Q: The target is an ArnR1-like winged helix-turn-helix domain-containing protein: MRGPESRSRWEIILDILRVTSEGEGRAKKTRIMQYAYLDWRNFQRHFGFLQEKEFISDHTDPKEGTSYYLTERGIDLMGRLNAVQKMLR

The starting minibinder is: SKKLTVKKRIKILKKELKQVKEFIKDVKADIKDIKKRGKDPSGAKLIKDLRRILREIKRYFREVKRLLRAYRSGKGPSQAVFEAVVLQ

The predicted pose of the binder on its target:
């Protein structure tokens, strides 16, 4: 359960990357926040970092608005963090 | 590392306002999209959660604006108060 115990920063980042990847290029910011179980302040900080370092990028469609996807750097980071998580289990 | 000039605090607040304003727009747009799908009862729960979040973000936006005005007028609070509002 993801109750009051906080995840570490790398666990939060991995959760955001996973949810973003599962959206297959159509993920909305609010959906990512919801499925990563983040309050909006923690989400803004970590998601902003991921955008700034170009792990996550965006695409704006006139009809659907802005959606988010993992860059190649983001896919690589997700893979590396997955491997770390498996080693720690 | 812990010292922030008033000019740096203003810069941080300007960046924060821009990011929070964009986040408000994102939340509003998402609520609108869910409403367009109209027939789905599971969407009603999501809208309720997003509206709660939207209220929290709007309250924070107003507080950051107030803080920025205070610093620009030379009446801004201490760094400790600034950090309590912005940096948690």
């Amino acid at each position: 359960m993801r109750g009051p115990e906080s995840r570490s920063r790398w666990e939060i980042i991995l959760d955001i990357l996973r949810v973003t990847s599962e959206g297959e290029g159509r993920a909305k910011k609010t959906r990512i926040m919801q499925y990563a179980y983040l309050d909006w302040r923690n989400f803004q900080r970590h998601f902003g970092f991921l955008q700034e370092k170009e792990f996550i990028s965006d695409h704006t469609d006139p009809k659907e608005g802005t959606s988010y996807y993992l860059t190649e750097r983001g896919i690589d980071l997700m893979g590396r963090l997955n491997a770390v998580q498996k080693m720690l289990r | 590392s812990k010292k922030l000039t008033v000019k740096k605090r203003i810069k941080i607040l300007k960046k924060e306002l821009k990011q929070v304003k964009e986040f408000i727009k994102d939340v509003k747009a998402d609520i609108k999209d869910i409403k367009k799908r109209g027939k789905d009862p599971s969407g009603a729960k999501l809208i309720k959660d997003l509206r709660r979040i939207l209220r929290e973000i709007k309250r924070y936006f107003r507080e950051v604006k107030r803080l920025l005005r205070a610093y620009r007028s030379g009446k801004g609070p201490s760094q400790a108060v600034f950090e309590a509002v912005v940096l948690q």

Where is the site?

A: Mainly on the target's helices, around K29, T30, M33, Q34, W40 and R41. All structures and outcomes here are computed predictions, not measurements.

Q: The starting design is our reference until a mutant beats it. Binder K15 and D26 form salt bridges with target E52 and K29, and D30 hydrogen-bonds to target T30. Is K15→E/D26→E/D30→N predicted to bind worse?

A: Yes, far worse, with no reliable pose. Reversing a paired charge may contribute.

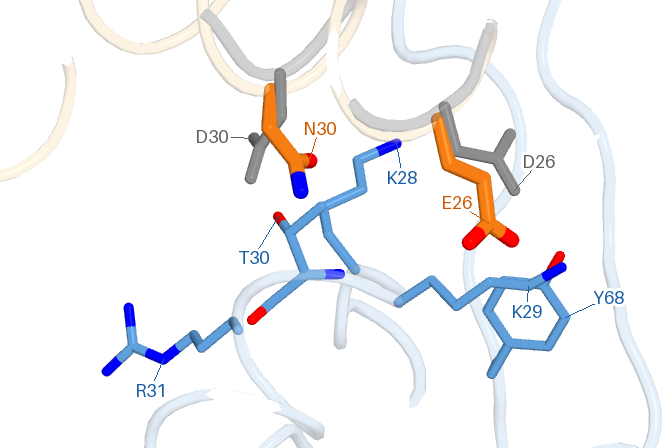
D26→E/D30→N on the earlier pose, with old side chains gray, new ones orange, and target K28, K29, T30, R31 and Y68 blue. Each close-up shows one of several predicted models, with close polar atoms joined by dashes; a bond that most other predictions lack is treated as absent in the text.

Q: Binder Q88, in a loop, rests against target R41. Is predicted binding weaker or stronger with Q88→W?

A: Much weaker, with no convincing placement. Tryptophan may be too bulky here.

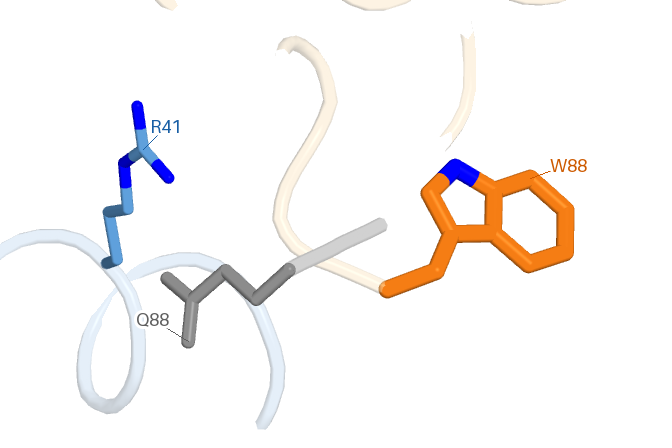
Q88→W on the earlier pose, beside target R41.

Q: Binder L46 grazes target Q34, while K8 and L87 lack steady contacts. Is modelled binding worse or better with K8→Q/L46→R/L87→F?

A: Better, making this the reference. R46 hydrogen-bonds to target Q34 despite lying against the target's positive R31, and F87 makes a backbone hydrogen bond to target R45. Either bond could help.

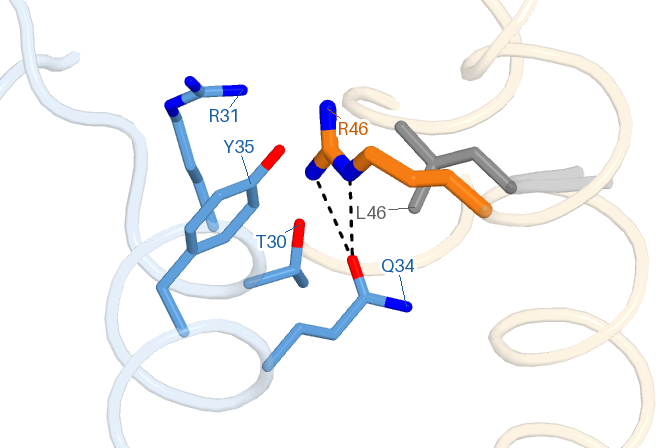
L46→R with target T30, R31, Q34 and Y35.

Q: Binder D26 and R37 pair with target K29 and E64; L50 meets target T30 and Q34, and Y60 target W40 and R41. Is D26→Y/R37→H/L50→Q/Y60→W expected to bind worse than the reference?

A: Yes, far worse, and its placement is uncertain. Losing the charge pairs is a plausible cause.

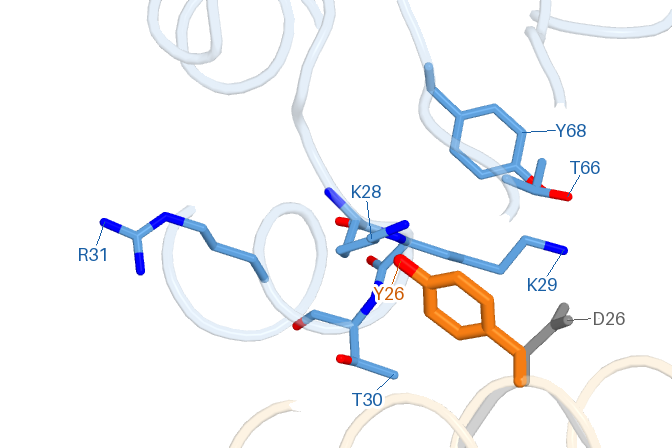
D26→Y on the earlier pose, around target K29, T30 and Y68.

Q: Besides D26's salt bridge, binder Q19 brushes target Q44, and V85 and V86 make backbone hydrogen bonds to target R41. Weaker or stronger in prediction: Q19→S/D26→Y/V85→S/V86→E?

A: Much weaker, without a dependable pose. D26→Y is again a suspect, though not isolated.

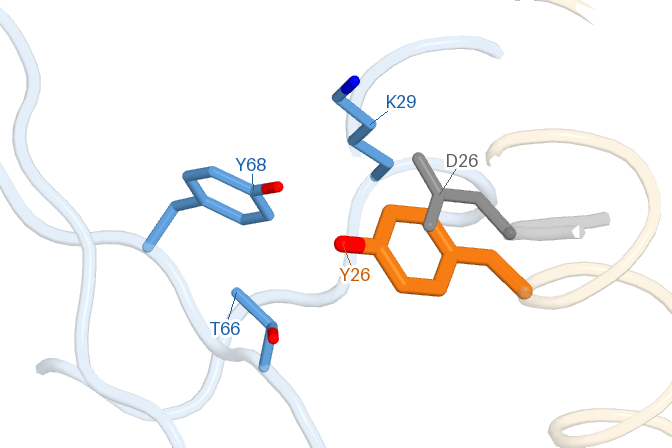
D26→Y with target K29, T66 and Y68.

Q: R37→Y/D49→T/L50→N/V86→Q changes the binder's D49, hydrogen-bonded to target Q34, and its partners for target E64, T30 and R41. Is predicted binding worse or better?

A: Far worse, with no clear docking. Threonine may fall short of Q34, and asparagine may sacrifice leucine's packing.

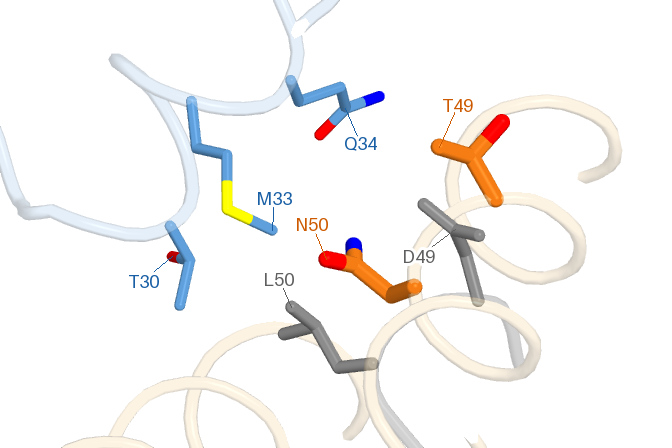
D49→T/L50→N with target T30, M33 and Q34.

Q: On binder helix 2, I53 and I57 touch target W40, with I53 also meeting target M33. Q19 skims target Q44, and V20 has no steady partner. Is Q19→E/V20→A/I53→M/I57→V predicted to bind worse?

A: No, better, and it becomes the reference. E19 hydrogen-bonds to Q44, M53 spreads across target T30, M33 and Q34, V57 keeps W40, and A20 grazes it. Flexible methionine beside a smaller valine may fit better, although binder D26 loses its salt bridge.

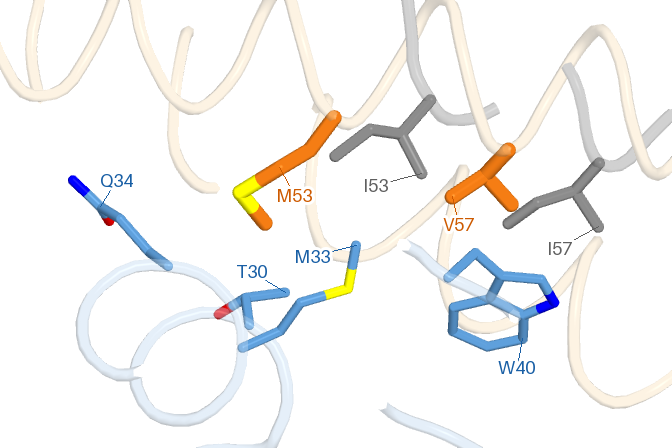
I53→M/I57→V with target T30, M33, Q34 and W40.

Q: Binder Q8 has no steady contact, R46 sits near target R31, and V57 against target W40. Weaker or stronger in the model: Q8→E/R46→L/V57→I?

A: Much weaker. The pose shifts, L46 only brushes target R31 and Q34, and binder E19 loses its hydrogen bond. I57 still meets W40, but its extra bulk may displace the binder.

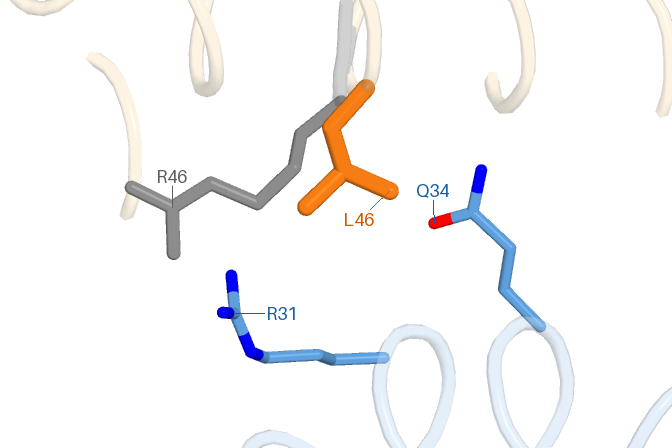
R46→L with target R31 and Q34, the old binder overlaid on the new pose.

Q: Binder F23 nestles among target K29, T30, M33 and W40; D30 bonds to T30, and Y60 covers target W40 and R41. Is computed binding worse or better with F23→M/D30→L/Y60→R?

A: Far worse, with no trustworthy pose. Removing aromatic packing and a hydrogen bond together probably costs too much.

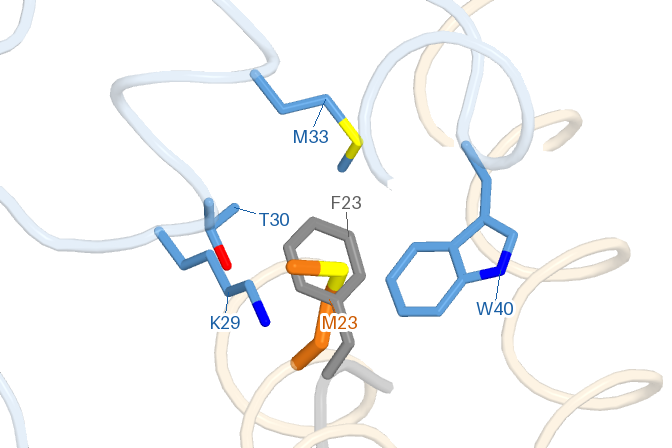
F23→M with target K29, T30, M33 and W40.

Q: Binder D49 and, lightly, L50 touch target Q34. E56 lies against target D39 and hydrogen-bonds to the target's W40 backbone. Is D49→S/L50→Q/E56→F expected to bind worse?

A: Yes, far worse, and it cannot be placed reliably. Phenylalanine cannot make E56's hydrogen bond, which may outweigh any relief from repulsion by D39.

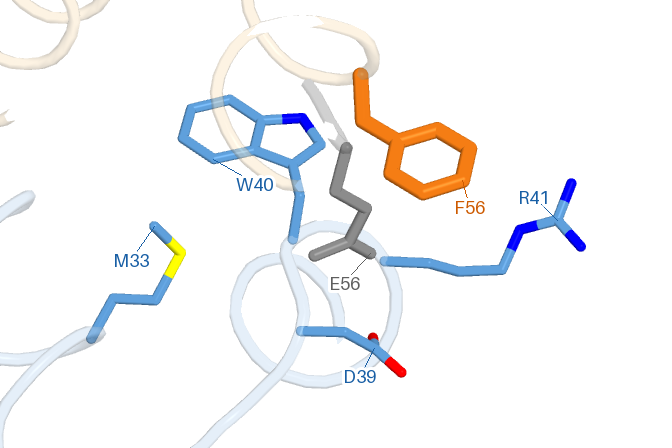
E56→F with target M33, D39, W40 and R41.

Q: Binder E19 and D30 hydrogen-bond to target Q44 and T30, flanking F23's packing on helix 1. Weaker or stronger in prediction: E19→Q/F23→E/D30→R?

A: Weaker. In a shifted pose, Q19 hydrogen-bonds to target K29 and Y68, E23 to target K29 and T30, and R30 to target Q34. These polar contacts apparently do not replace what is lost.

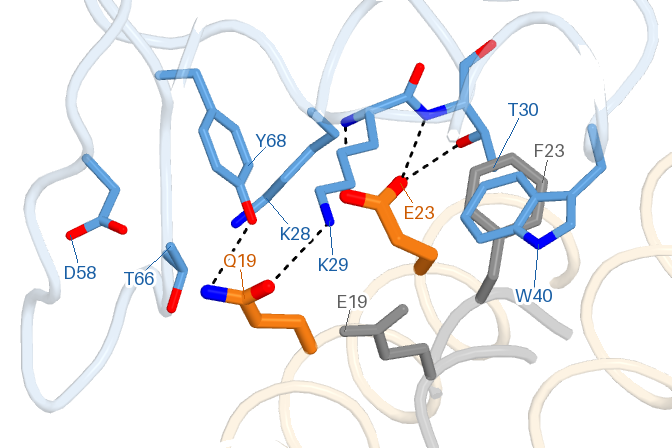
E19→Q/F23→E with target residues including K29, T30, W40 and Y68.

Q: F23→N/D30→G/D49→N replaces that same binder ring and partners of target T30 and Q34. Is modelled binding worse or better?

A: Far worse, with no settled placement. Asparagine offers little hydrophobic surface, and glycine may loosen the helix.

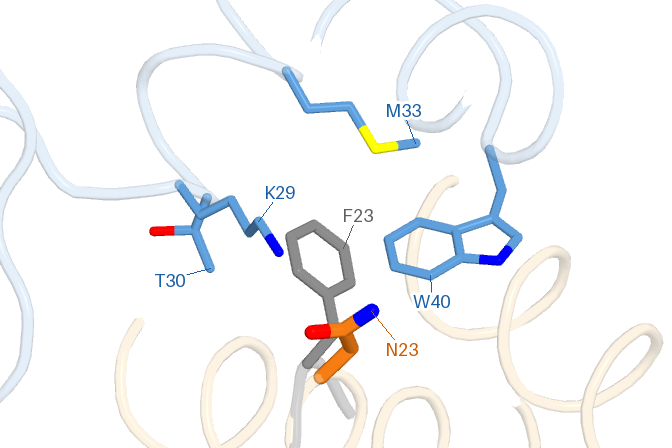
F23→N on the earlier pose, with target K29, T30, M33 and W40.

Q: Binder V27, on helix 1, only skims target T30. Is V27→A predicted to bind worse?

A: No, better, so this is now the reference. A27 still skims T30, but binder E19 gains a salt bridge to target K29, and binder E22 hydrogen-bonds to target T66. The smaller side chain may let the helix settle more favorably.

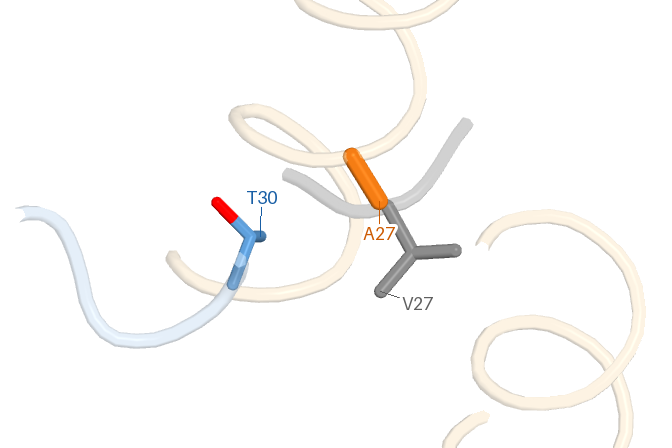
V27→A beside target T30.

Q: Binder V57 rests on target W40. Weaker or stronger in the model: V57→I alone?

A: Weaker. I57 also reaches target M33, but binder E19 loses its salt bridge and Y60 leaves target R41. The added carbon may nudge the surfaces out of register.

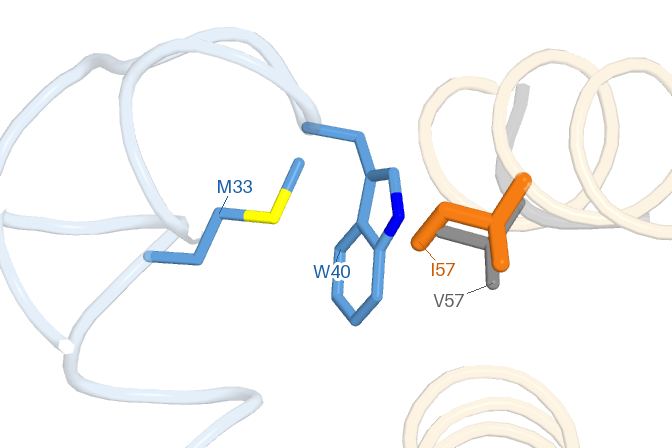
V57→I with target M33 and W40.

Q: Binder F23 still contacts target K29, T30, M33 and W40. Is predicted binding worse or better with F23→T alone?

A: Far worse. T23 loses M33 and scarcely reaches the others, suggesting that threonine is too small to fill this patch.

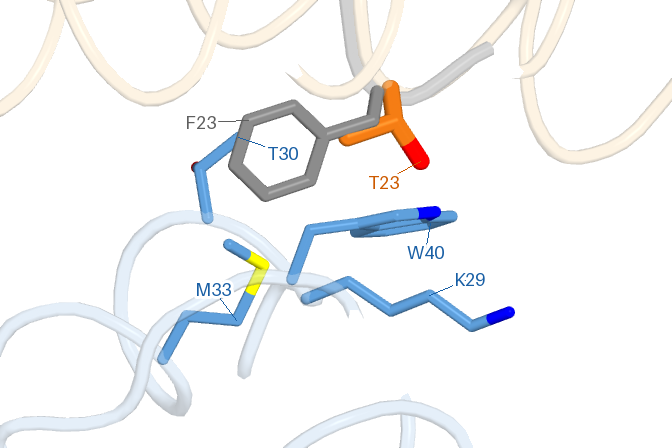
F23→T with target K29, T30, M33 and W40.

Q: Binder E19 engages target K29 and Q44, and V57 target W40; E63 forms a salt bridge with target R41, which Q88 grazes. Is E19→L/V57→I/E63→H/Q88→D expected to bind worse?

A: Yes, far worse. L19 makes only glancing contacts and H63 no steady ones, though D88 gains a backbone hydrogen bond to R41. Lost salt bridges probably compound the cost of I57.

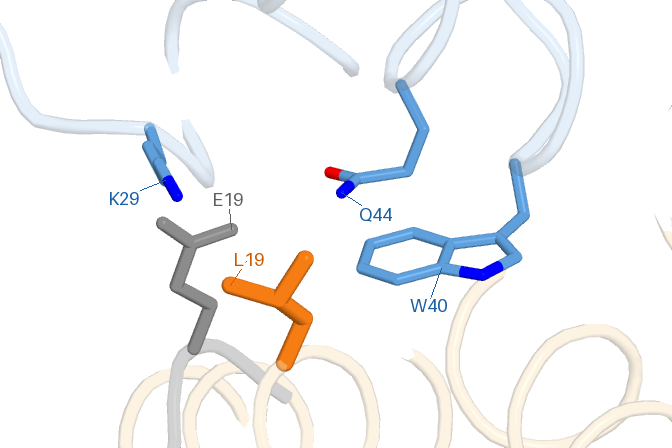
E19→L with target K29, W40 and Q44.

Q: Binder F23 and E56 both engage target W40, and V85 makes a backbone hydrogen bond to target R41. Weaker or stronger in prediction: F23→T/E56→A/V85→E?

A: Much weaker. The pose shifts, T23 hardly touches the target, A56 meets W40 without a hydrogen bond, and E85 disengages. F23→T, costly alone, could explain much of this.

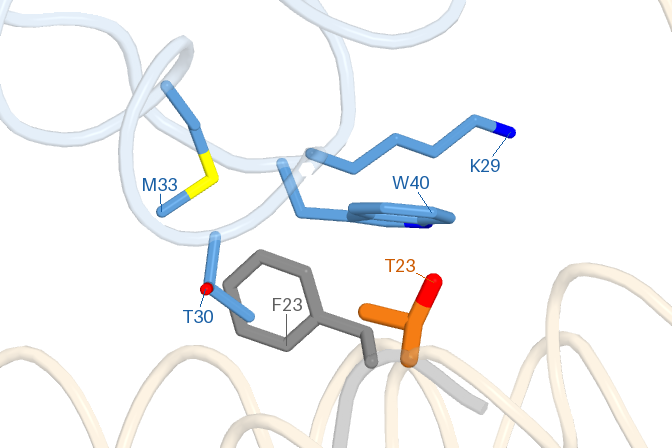
F23→T in this mutant, with target K29, T30, M33 and W40.

Q: Which design is best overall?

A: The one carrying K8→Q/Q19→E/V20→A/V27→A/L46→R/I53→M/I57→V/L87→F. It is predicted to bind far better than the start, with a confidently modelled interface: SKKLTVKQRIKILKKELKEAKEFIKDAKADIKDIKKRGKDPSGAKRIKDLRRMLREVKRYFREVKRLLRAYRSGKGPSQAVFEAVVFQ

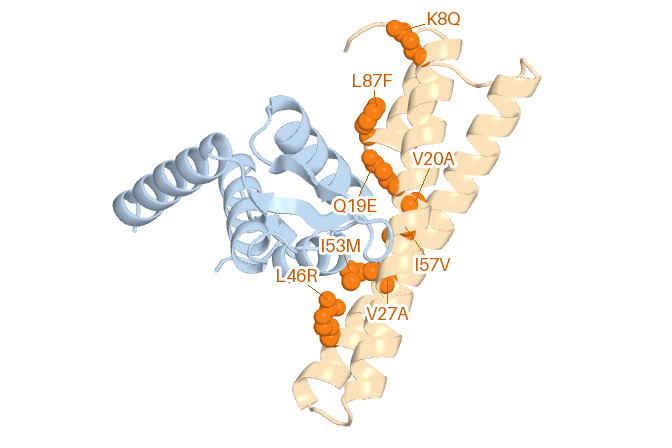
The final complex, with the target pale blue, the binder pale orange and substituted side chains as orange spheres.

Q: What does this target want from a binder?

A: The predictions favor a fitted hydrophobic center over target M33 and W40: phenylalanine at binder position 23, supported by M53, V57 and Y60. Bigger is not always better, since alanine beats valine at 27 and valine beats isoleucine at 57.

Around that center, they favor mostly acidic partners: binder E19 for target K29 and Q44, E22 for target T66, D30 for target T30, D49 and R46 for target Q34, E56 for the target's W40 backbone, and E63 for target R41. None of these is substituted alone, so their individual worth is less certain.

They disfavor small or polar replacements for F23, tryptophan at 88, and combinations that strip away the acidic rim.